The target is an SRPBCC domain-containing protein from the Bacteroidota/Chlorobiota group. Its binding site consists mostly of strands and loops, and the binder is an antibody Fv.

Target sequence: MTYSIKHLFHIDAPRQNVFNAIATIEGLSNWWTVQTEGSSGLGKHIQFDFGDYKGPKMKVVELVADEKIVWECVASDHGWLGHTFVFSLDENEGKTRVRFSHNGWQEQNDFYSSCCFSWGRYMESLRQYCQTGKGEAYGSEGYR

Starting design: VH: QVQLQESGPGLVKPSETLSLTCTVSGFLSPFFSVHWVRQAPGKGLEWLGVIYGFGSARYNTPFTSRLTISVDTSKNQFSLKLSSVTAADTAVYYCARQNDYALDHWGQGTLVTVSS VL: EIVLTQSPDFQSVTPKEKVTITCRASQSDDTPLHWYQQKPDQSPKLLIKHASTLESGIPSRFSGSGSGTDFTLTINSLEAEDAATYYCQQSDSGSLTFGQGTKLEIK

Co-folded model of the target and the binder:
């Protein structure tokens, strides 16, 4: 049995713009961490780092234009190895609805709870990036 | 520089609990993880489990019913407890830090002998 | 589950020779592969991370290559101090897996 972290939220921006914010290196670097490198195509790998700390390496395992992106973590110093990350997009009352999940957790412990909070902050960063052009990525001026 | 040191009793009786401590010093990241690996005499390396900086642990499947790995972050001390030991648990026990996805620093190891 | 099989299990070697050790994964999962050296009565030491990246302080005669399921550790011009057991290591669904080891001895 595994657990998931889930966030459901709405972004006042076109679905294509929200998809590009998640599906491109430029987009990811504006809302999650400025230290984002690699390629975001299907089967390709994206490296995320956080200052001096090596972050997860993600393989893109599903990519459906403007609808869905799934990552699988293939390297981690922090216990995410084998976890999956799902972004599902649709439209709801003129806004883009985002369903995010981080799956594969063995326990709902303090680390799980800390990641729940951190993902919430980064989902808000994604929303701000899509709505204003300025996100709150780690290492950026807007980070808080 | 990071240093790890294992400590604990070198002799444990069958059916009792093996208890070890790994003390970590030097530069420490709140996001590092510590692994326990053992090596029976003349044998290869066997991974036991890992603990991450916030106390989350994962165990190698054969050990899930007998193994507990914990951390006291205020002291940078990592503990291993293996219950119901037999002669098959005789080994050198190592702790090792993971960084950049690899085990880049290892303790010197401590031999634990399970014998009457 | 991934099984790492090293070849050979044992090799008697002469100084200055080129030595090749292989590691084969039973399946590919795109996780990093690492190599460790363990000299007699010592702890393992990281040699190569991510298949081919030499760890700081390791002599340039060591190199690694490979991807997918097939990986190689090479020692160019072996030295006597390289007599040791070598292990490859990869992750498997959050667990770590080691190869069975390759022991090099000096003739």
């Amino acid at each position: 049995m595994t657990y998931s972290i889930k966030h459901l939220f709405h972004i006042d921006a076109p679905r294509q713009n929200v998809f590009n914010a998640i599906a491109t290196i430029e987009g990811l670097s504006n809302w999650w961490t400025v230290q984002t490198e690699g390629s975001s195509g299907l089967g390709k790998h994206i490296q995320f780092d956080f200052g001096d700390y090596k972050g997860p390496k993600m393989k893109v395992v599903e990519l459906v234009a403007d609808e869905k992106i799934v990552w699988e973590c293939v390297a981690s110093d922090h216990g995410w190895l084998g976890h999956t990350f799902v972004f599902s997009l649709d439209e709801n009352e003129g806004k883009t609805r985002v369903r995010f999940s981080h799956n594969g957790w063995q326990e709902q412990n303090d680390f799980y709870s800390s990641c729940c909070f951190s993902w919430g902050r980064y989902m808000e960063s994604l929303r701000q990036y899509c709505q204003t052009g300025k996100g709150e990525a780690y290492g950026s001026e807007g980070y808080r | 520089q990071v240093q790890l040191q294992e400590s604990g009793p070198g002799l444990v009786k069958p059916s009792e609990t093996l208890s070890l401590t790994c003390t970590v010093s030097g530069f420490l990241s709140p996001f590092f993880s510590v692994h326990w690996v053992r090596q029976a005499p003349g044998k290869g390396l066997e991974w036991l489990g890992v603990i991450y900086g916030f106390g989350s642990a994962r165990y190698n499947t054969p050990f899930t019913s007998r193994l507990t790995i914990s951390v006291d972050t205020s002291k940078n001390q990592f503990s291993l407890k293996l219950s119901s030991v037999t002669a098959a648990d005789t080994a050198v026990y190592y702790c090792a830090r993971q960084n950049d996805y690899a085990l880049d620093h290892w303790g010197q190891g401590t031999l634990v002998t399970v014998s009457s | 589950e991934i099984v790492l099989t090293q070849s050979p299990d044992f090799q008697s070697v002469t100084p200055k020779e080129k030595v090749t050790i292989t590691c084969r994964a039973s399946q590919s999962d795109d996780t990093p592969l690492h190599w460790y050296q363990q000299k007699p009565d010592q702890s393992p030491k990281l040699l190569i991370k991510h298949a081919s990246t030499l760890e700081s302080g390791i002599p340039s005669r060591f190199s690694g290559s490979g991807s997918g399921t097939d990986f190689t550790l090479t020692i160019n011009s072996l030295e006597a101090e390289d007599a040791a057991t070598y292990y490859c290591q990869q992750s498997d669904s959050g667990s770590l897996t080691f190869g069975q080891g390759t022991k090099l001895e000096i003739k």

All structures and binding outcomes here come from computational prediction, not measurement. Binder residues are marked HC (heavy chain) or LC (light chain) and numbered sequentially along each chain; unmarked residues are the target's. The parent is the best design so far.

## Candidate 1

Q: How does LC Asp30 to Asn fare against the parent?

A: It is predicted to fare far worse. In CDR-L1, the aspartate rests against His45 and forms a salt bridge with Lys59. Asparagine, similar in size but neutral, yields no reliable pose, suggesting that the charge matters.

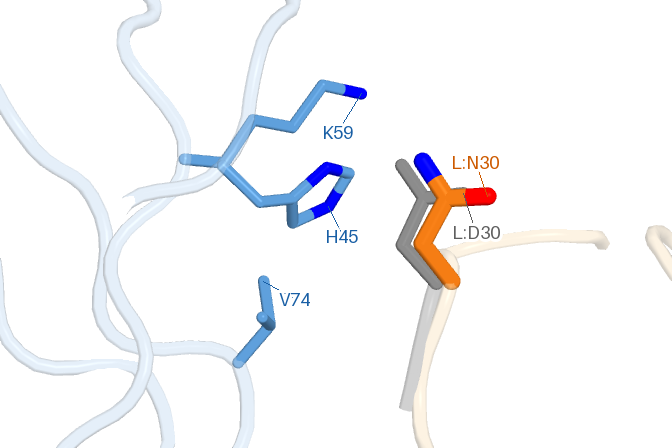
LC Asp30 (gray) to Asn (orange), overlaid on the parent's pose, with target His45, Lys59 and Val74 in blue. Throughout, dashed lines are the polar contacts of just the one model drawn; the description keeps to bonds found in a majority of the models.

## Candidate 2

Q: With HC Ser29 to Ile, does the binder hold on as well?

A: No, its predicted hold is weaker. This CDR-H1 serine lies against Tyr53. The candidate cannot be placed confidently, perhaps because branched isoleucine crowds that ring.

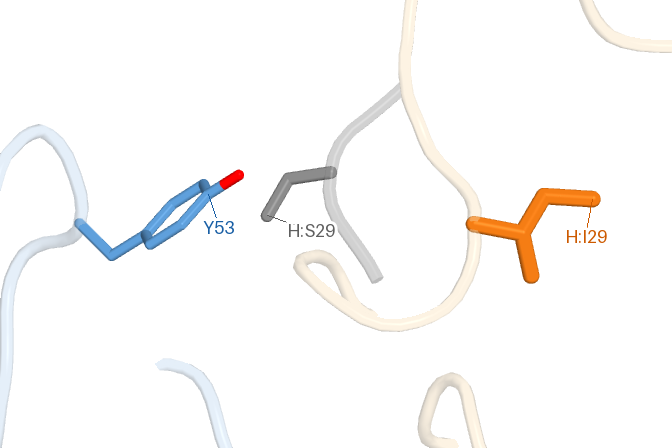
HC Ser29 to Ile beside Tyr53, overlaid on the parent's pose.

## Candidate 3

Q: Would HC Asp100 to Lys bind better or worse?

A: Far worse, by prediction. The CDR-H3 aspartate makes a salt bridge with Lys54 and a backbone hydrogen bond to Asp77. Lysine probably repels Lys54, and no dependable pose emerges.

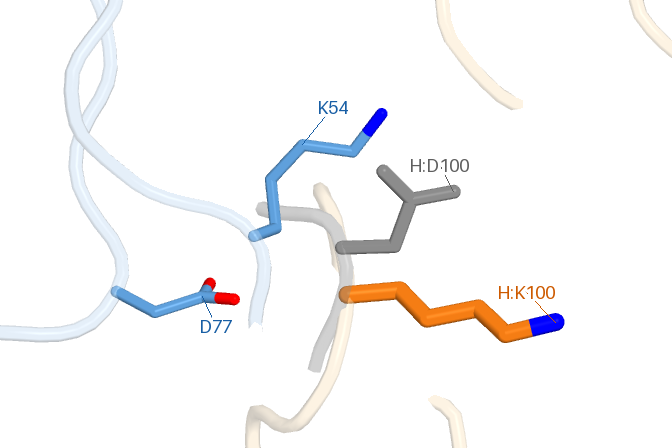
HC Asp100 to Lys near Lys54 and Asp77, overlaid on the parent's pose.

## Candidate 4

Q: How does HC Tyr101 to Arg fare?

A: Far worse in the model. This CDR-H3 tyrosine packs against Lys54, Ala75, Ser76 and Asp77, and hydrogen-bonds to Gln47, the Gly55 backbone and, through its own backbone, Asp77. Arginine leaves the pose uncertain, likely because a flexible cation cannot replace the ring.

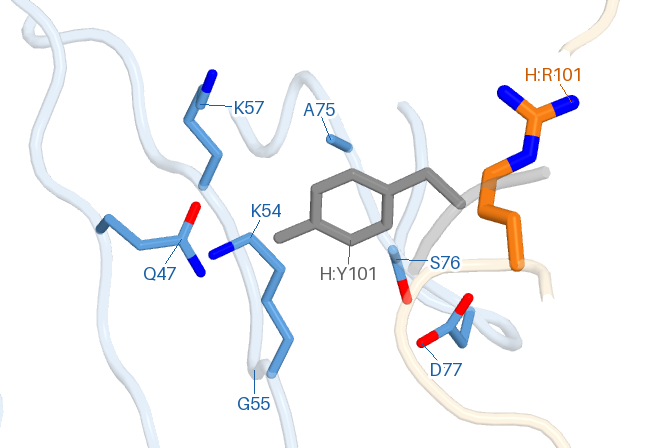
HC Tyr101 to Arg, with neighbors including Gln47, Lys54 and Asp77.

## Candidate 5

Q: Does HC Gln98 to Thr preserve the hold?

A: No, the computed hold is far weaker. From CDR-H3, glutamine hydrogen-bonds to Asp77 and the Ser76 backbone. Threonine may be too short to reach them, and gives no trustworthy pose.

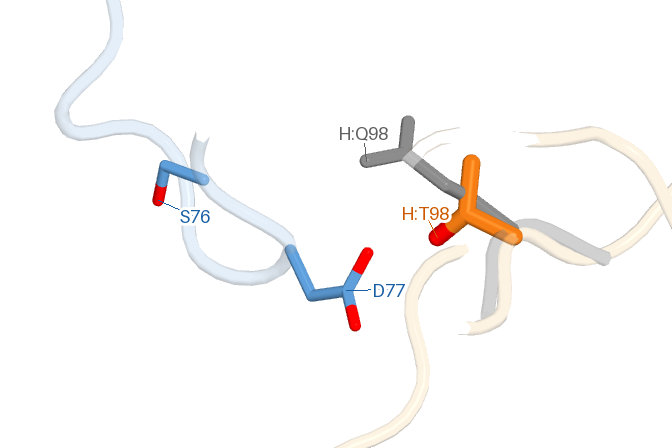
HC Gln98 to Thr near Ser76 and Asp77, overlaid on the parent's pose.

## Candidate 6

Q: Would HC Phe31 to His bind better or worse?

A: Better, by prediction, and it becomes the parent. This CDR-H1 position keeps its backbone hydrogen bond to His78, while its packing moves from His78 to Tyr53. A smaller, more polar ring may fit more comfortably here.

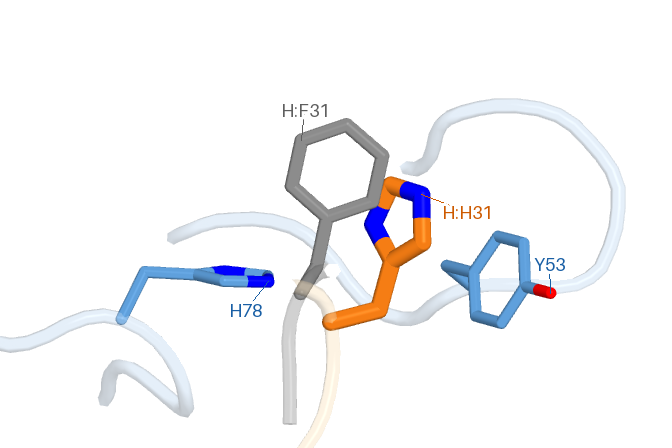
HC Phe31 to His, with Tyr53 and His78.

## Candidate 7

Q: How does HC Phe54 to Tyr compare with the parent?

A: It is predicted to fare about equally, so the parent stays. Either ring in this CDR-H2 position leans on Phe111, and the added hydroxyl apparently contributes little.

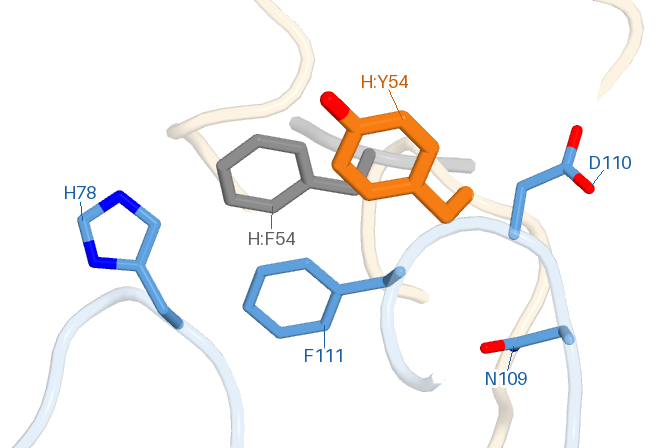
HC Phe54 to Tyr, with His78, Asn109, Asp110 and Phe111.

## Candidate 8

Q: Does the binder hold on as well with HC Ser56 to Ile?

A: No, its modelled hold is weaker. The CDR-H2 serine only grazes Glu107 and Asn109, whereas isoleucine packs against Trp105, Asn109 and Phe111. HC His31 also gains packing with His78, and HC Tyr52 with Asp77. These added contacts do not explain the decline.

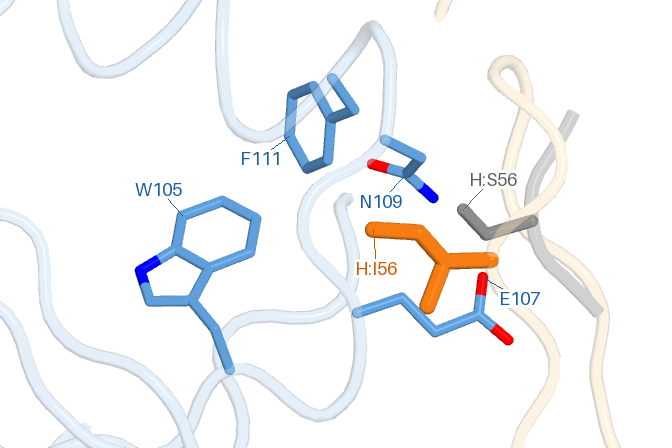
HC Ser56 to Ile, with Trp105, Glu107, Asn109 and Phe111.

## Candidate 9

Q: Would HC Ser33 to Asn bind better or worse?

A: Predicted binding is far worse. This CDR-H1 serine merely brushes Asp77, yet asparagine produces no reliable pose. There may be room only for a small side chain.

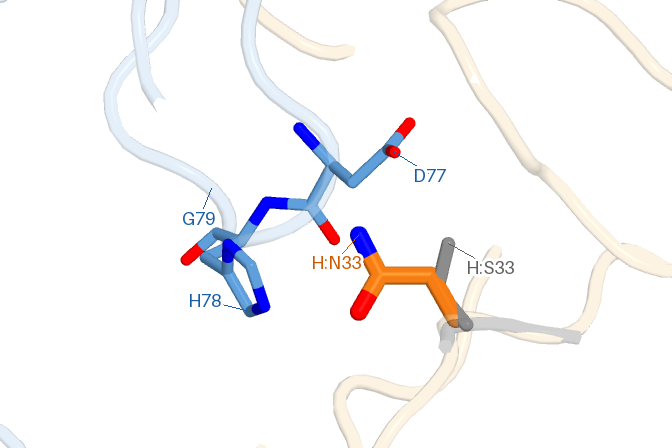
HC Ser33 to Asn near Asp77, His78 and Gly79, overlaid on the parent's pose.

## Candidate 10

Q: How does HC Tyr52 to Gln fare?

A: Far worse, as computed. The CDR-H2 tyrosine lies against His78 and Gly79. Glutamine touches Gly79 and hydrogen-bonds to its backbone, but the pose shifts. HC Arg58 now meets Leu81, and LC Asp30 gains a backbone hydrogen bond to Lys57 while losing its Lys59 salt bridge. HC His31 loses its packing with Tyr53, as does LC Pro32 with Ala75. The ring probably helps orient the whole binder.

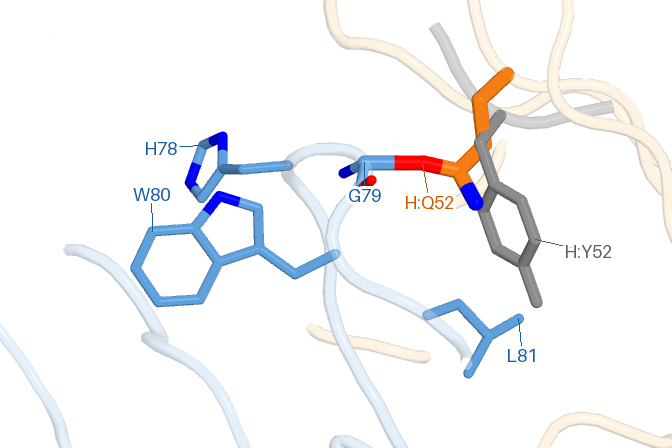
HC Tyr52 to Gln near His78, Gly79, Trp80 and Leu81, with the parent overlaid on the new pose.

## Candidate 11

Q: Does HC Ser56 to Glu preserve the hold?

A: Yes, the predicted hold is about the same, and the parent stays. Light contact with Glu107 and Asn109 becomes light contact with Trp105, Gln106 and Asn109. Given the isoleucine result, this position may prefer polar residues.

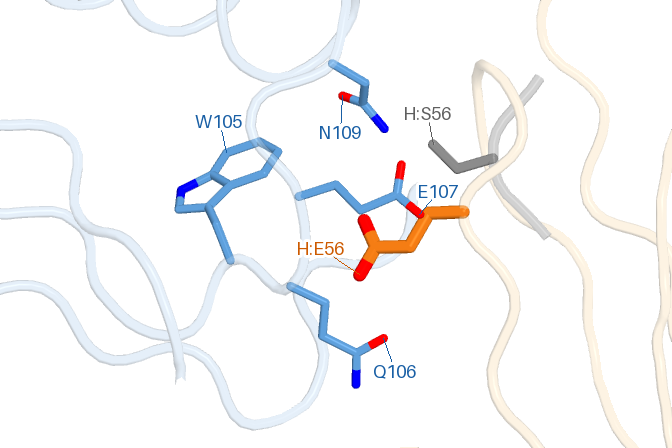
HC Ser56 to Glu, with Trp105, Gln106, Glu107 and Asn109.

## Candidate 12

Q: Would HC His31 to Trp bind better or worse?

A: Worse in the model. Tryptophan keeps the Tyr53 packing and the backbone hydrogen bond to His78, and adds packing against His78. Contacts alone do not explain this, though histidine's lead over both larger rings suggests that size or polarity matters.

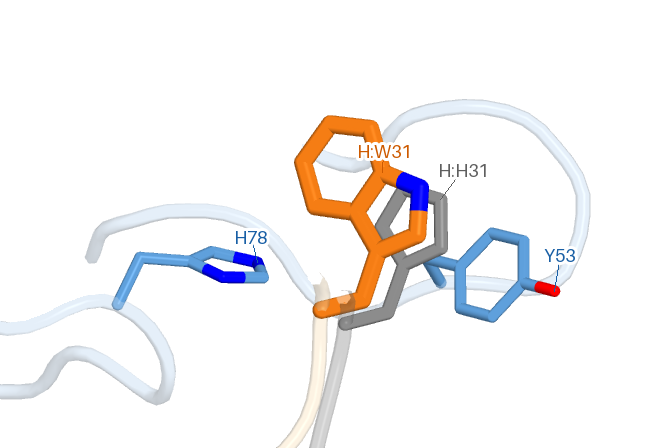
HC His31 to Trp, with Tyr53 and His78.

## Candidate 13

Q: How does HC Gln98 to Ile compare with the parent?

A: It is predicted to fare far worse. Isoleucine's side chain cannot make glutamine's hydrogen bonds to Ser76 and Asp77, and the pose is uncertain. Together with threonine, it suggests a need for both reach and polarity.

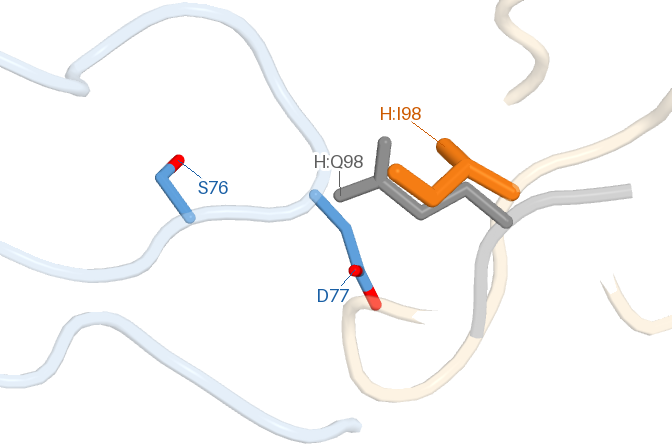
HC Gln98 to Ile, with Ser76 and Asp77.

## Candidate 14

Q: With LC Asp29 to Tyr, does the binder hold on as well?

A: Yes, and far better by prediction, so it becomes the parent. The CDR-L1 aspartate skims Val74, while tyrosine makes no consistent target contact. Elsewhere, HC Ser56 gains a hydrogen bond to Glu107, LC Asp30 gains one to His45, and LC Thr31 reaches Leu81. The benefit may be indirect, through how the loop sits.

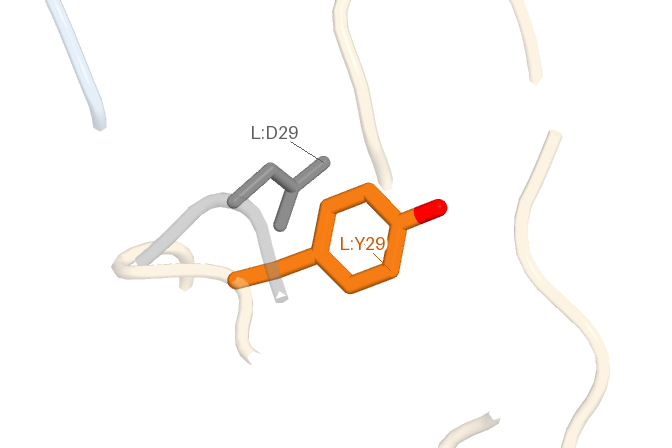
LC Asp29 to Tyr, with no target residue near enough to show.

## Candidate 15

Q: Would LC Thr31 to Leu bind better or worse?

A: Computed binding is far worse. This CDR-L1 threonine nestles against Val74 and Leu81. Although both are hydrophobic, leucine gives no dependable pose, perhaps because it is too bulky.

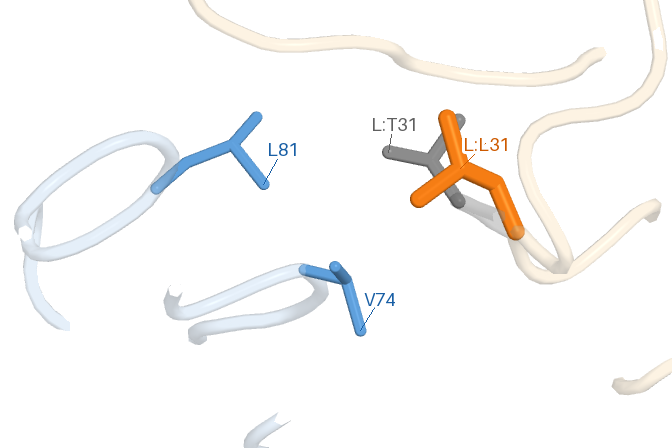
LC Thr31 to Leu, with Val74 and Leu81.

## Candidate 16

Q: How does HC Arg58 to Lys fare?

A: Far worse, by prediction. The CDR-H2 arginine rests on Gln106, whereas lysine finds no lasting contact. HC Ser56 also loses its Glu107 hydrogen bond, and LC Thr31 its Leu81 packing. With charge unchanged, arginine's length or flat tip probably matters.

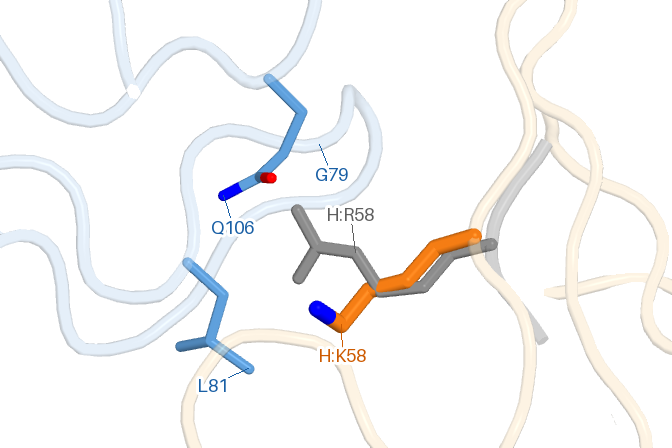
HC Arg58 to Lys, with Gly79, Leu81 and Gln106.

## What the predictions favor

The best design carries HC Phe31 to His and LC Asp29 to Tyr. It is predicted to bind far better than the start, with a confidently modelled interface.

Final design: VH: QVQLQESGPGLVKPSETLSLTCTVSGFLSPHFSVHWVRQAPGKGLEWLGVIYGFGSARYNTPFTSRLTISVDTSKNQFSLKLSSVTAADTAVYYCARQNDYALDHWGQGTLVTVSS VL: EIVLTQSPDFQSVTPKEKVTITCRASQSYDTPLHWYQQKPDQSPKLLIKHASTLESGIPSRFSGSGSGTDFTLTINSLEAEDAATYYCQQSDSGSLTFGQGTKLEIK

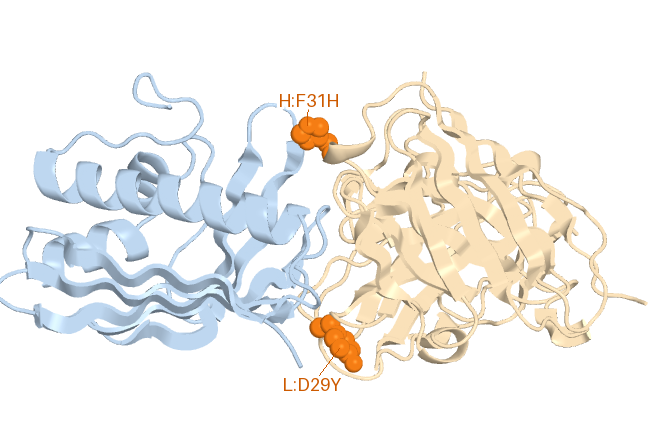
The final complex, with the target pale blue, the binder pale orange and the changed side chains as orange spheres.

Around Lys54 and the Ser76 to Gly79 loop, the predictions favor a long polar side chain at HC Gln98, an acid at HC Asp100, and aromatic rings at HC Tyr101 and HC Tyr52. They also favor compact HC His31 against Tyr53, acidic LC Asp30 beside Lys59, small LC Thr31 against Val74 and Leu81, and HC Arg58 on Gln106. LC Tyr29 is preferred despite lacking steady contact. HC Phe54 tolerates tyrosine, and HC Ser56 tolerates glutamate.

The predictions argue against removing or reversing the negative charges facing Lys54 and Lys59, shortening HC Gln98 or HC Arg58, making HC Ser56 hydrophobic, or enlarging HC Ser29, HC His31, HC Ser33 or LC Thr31.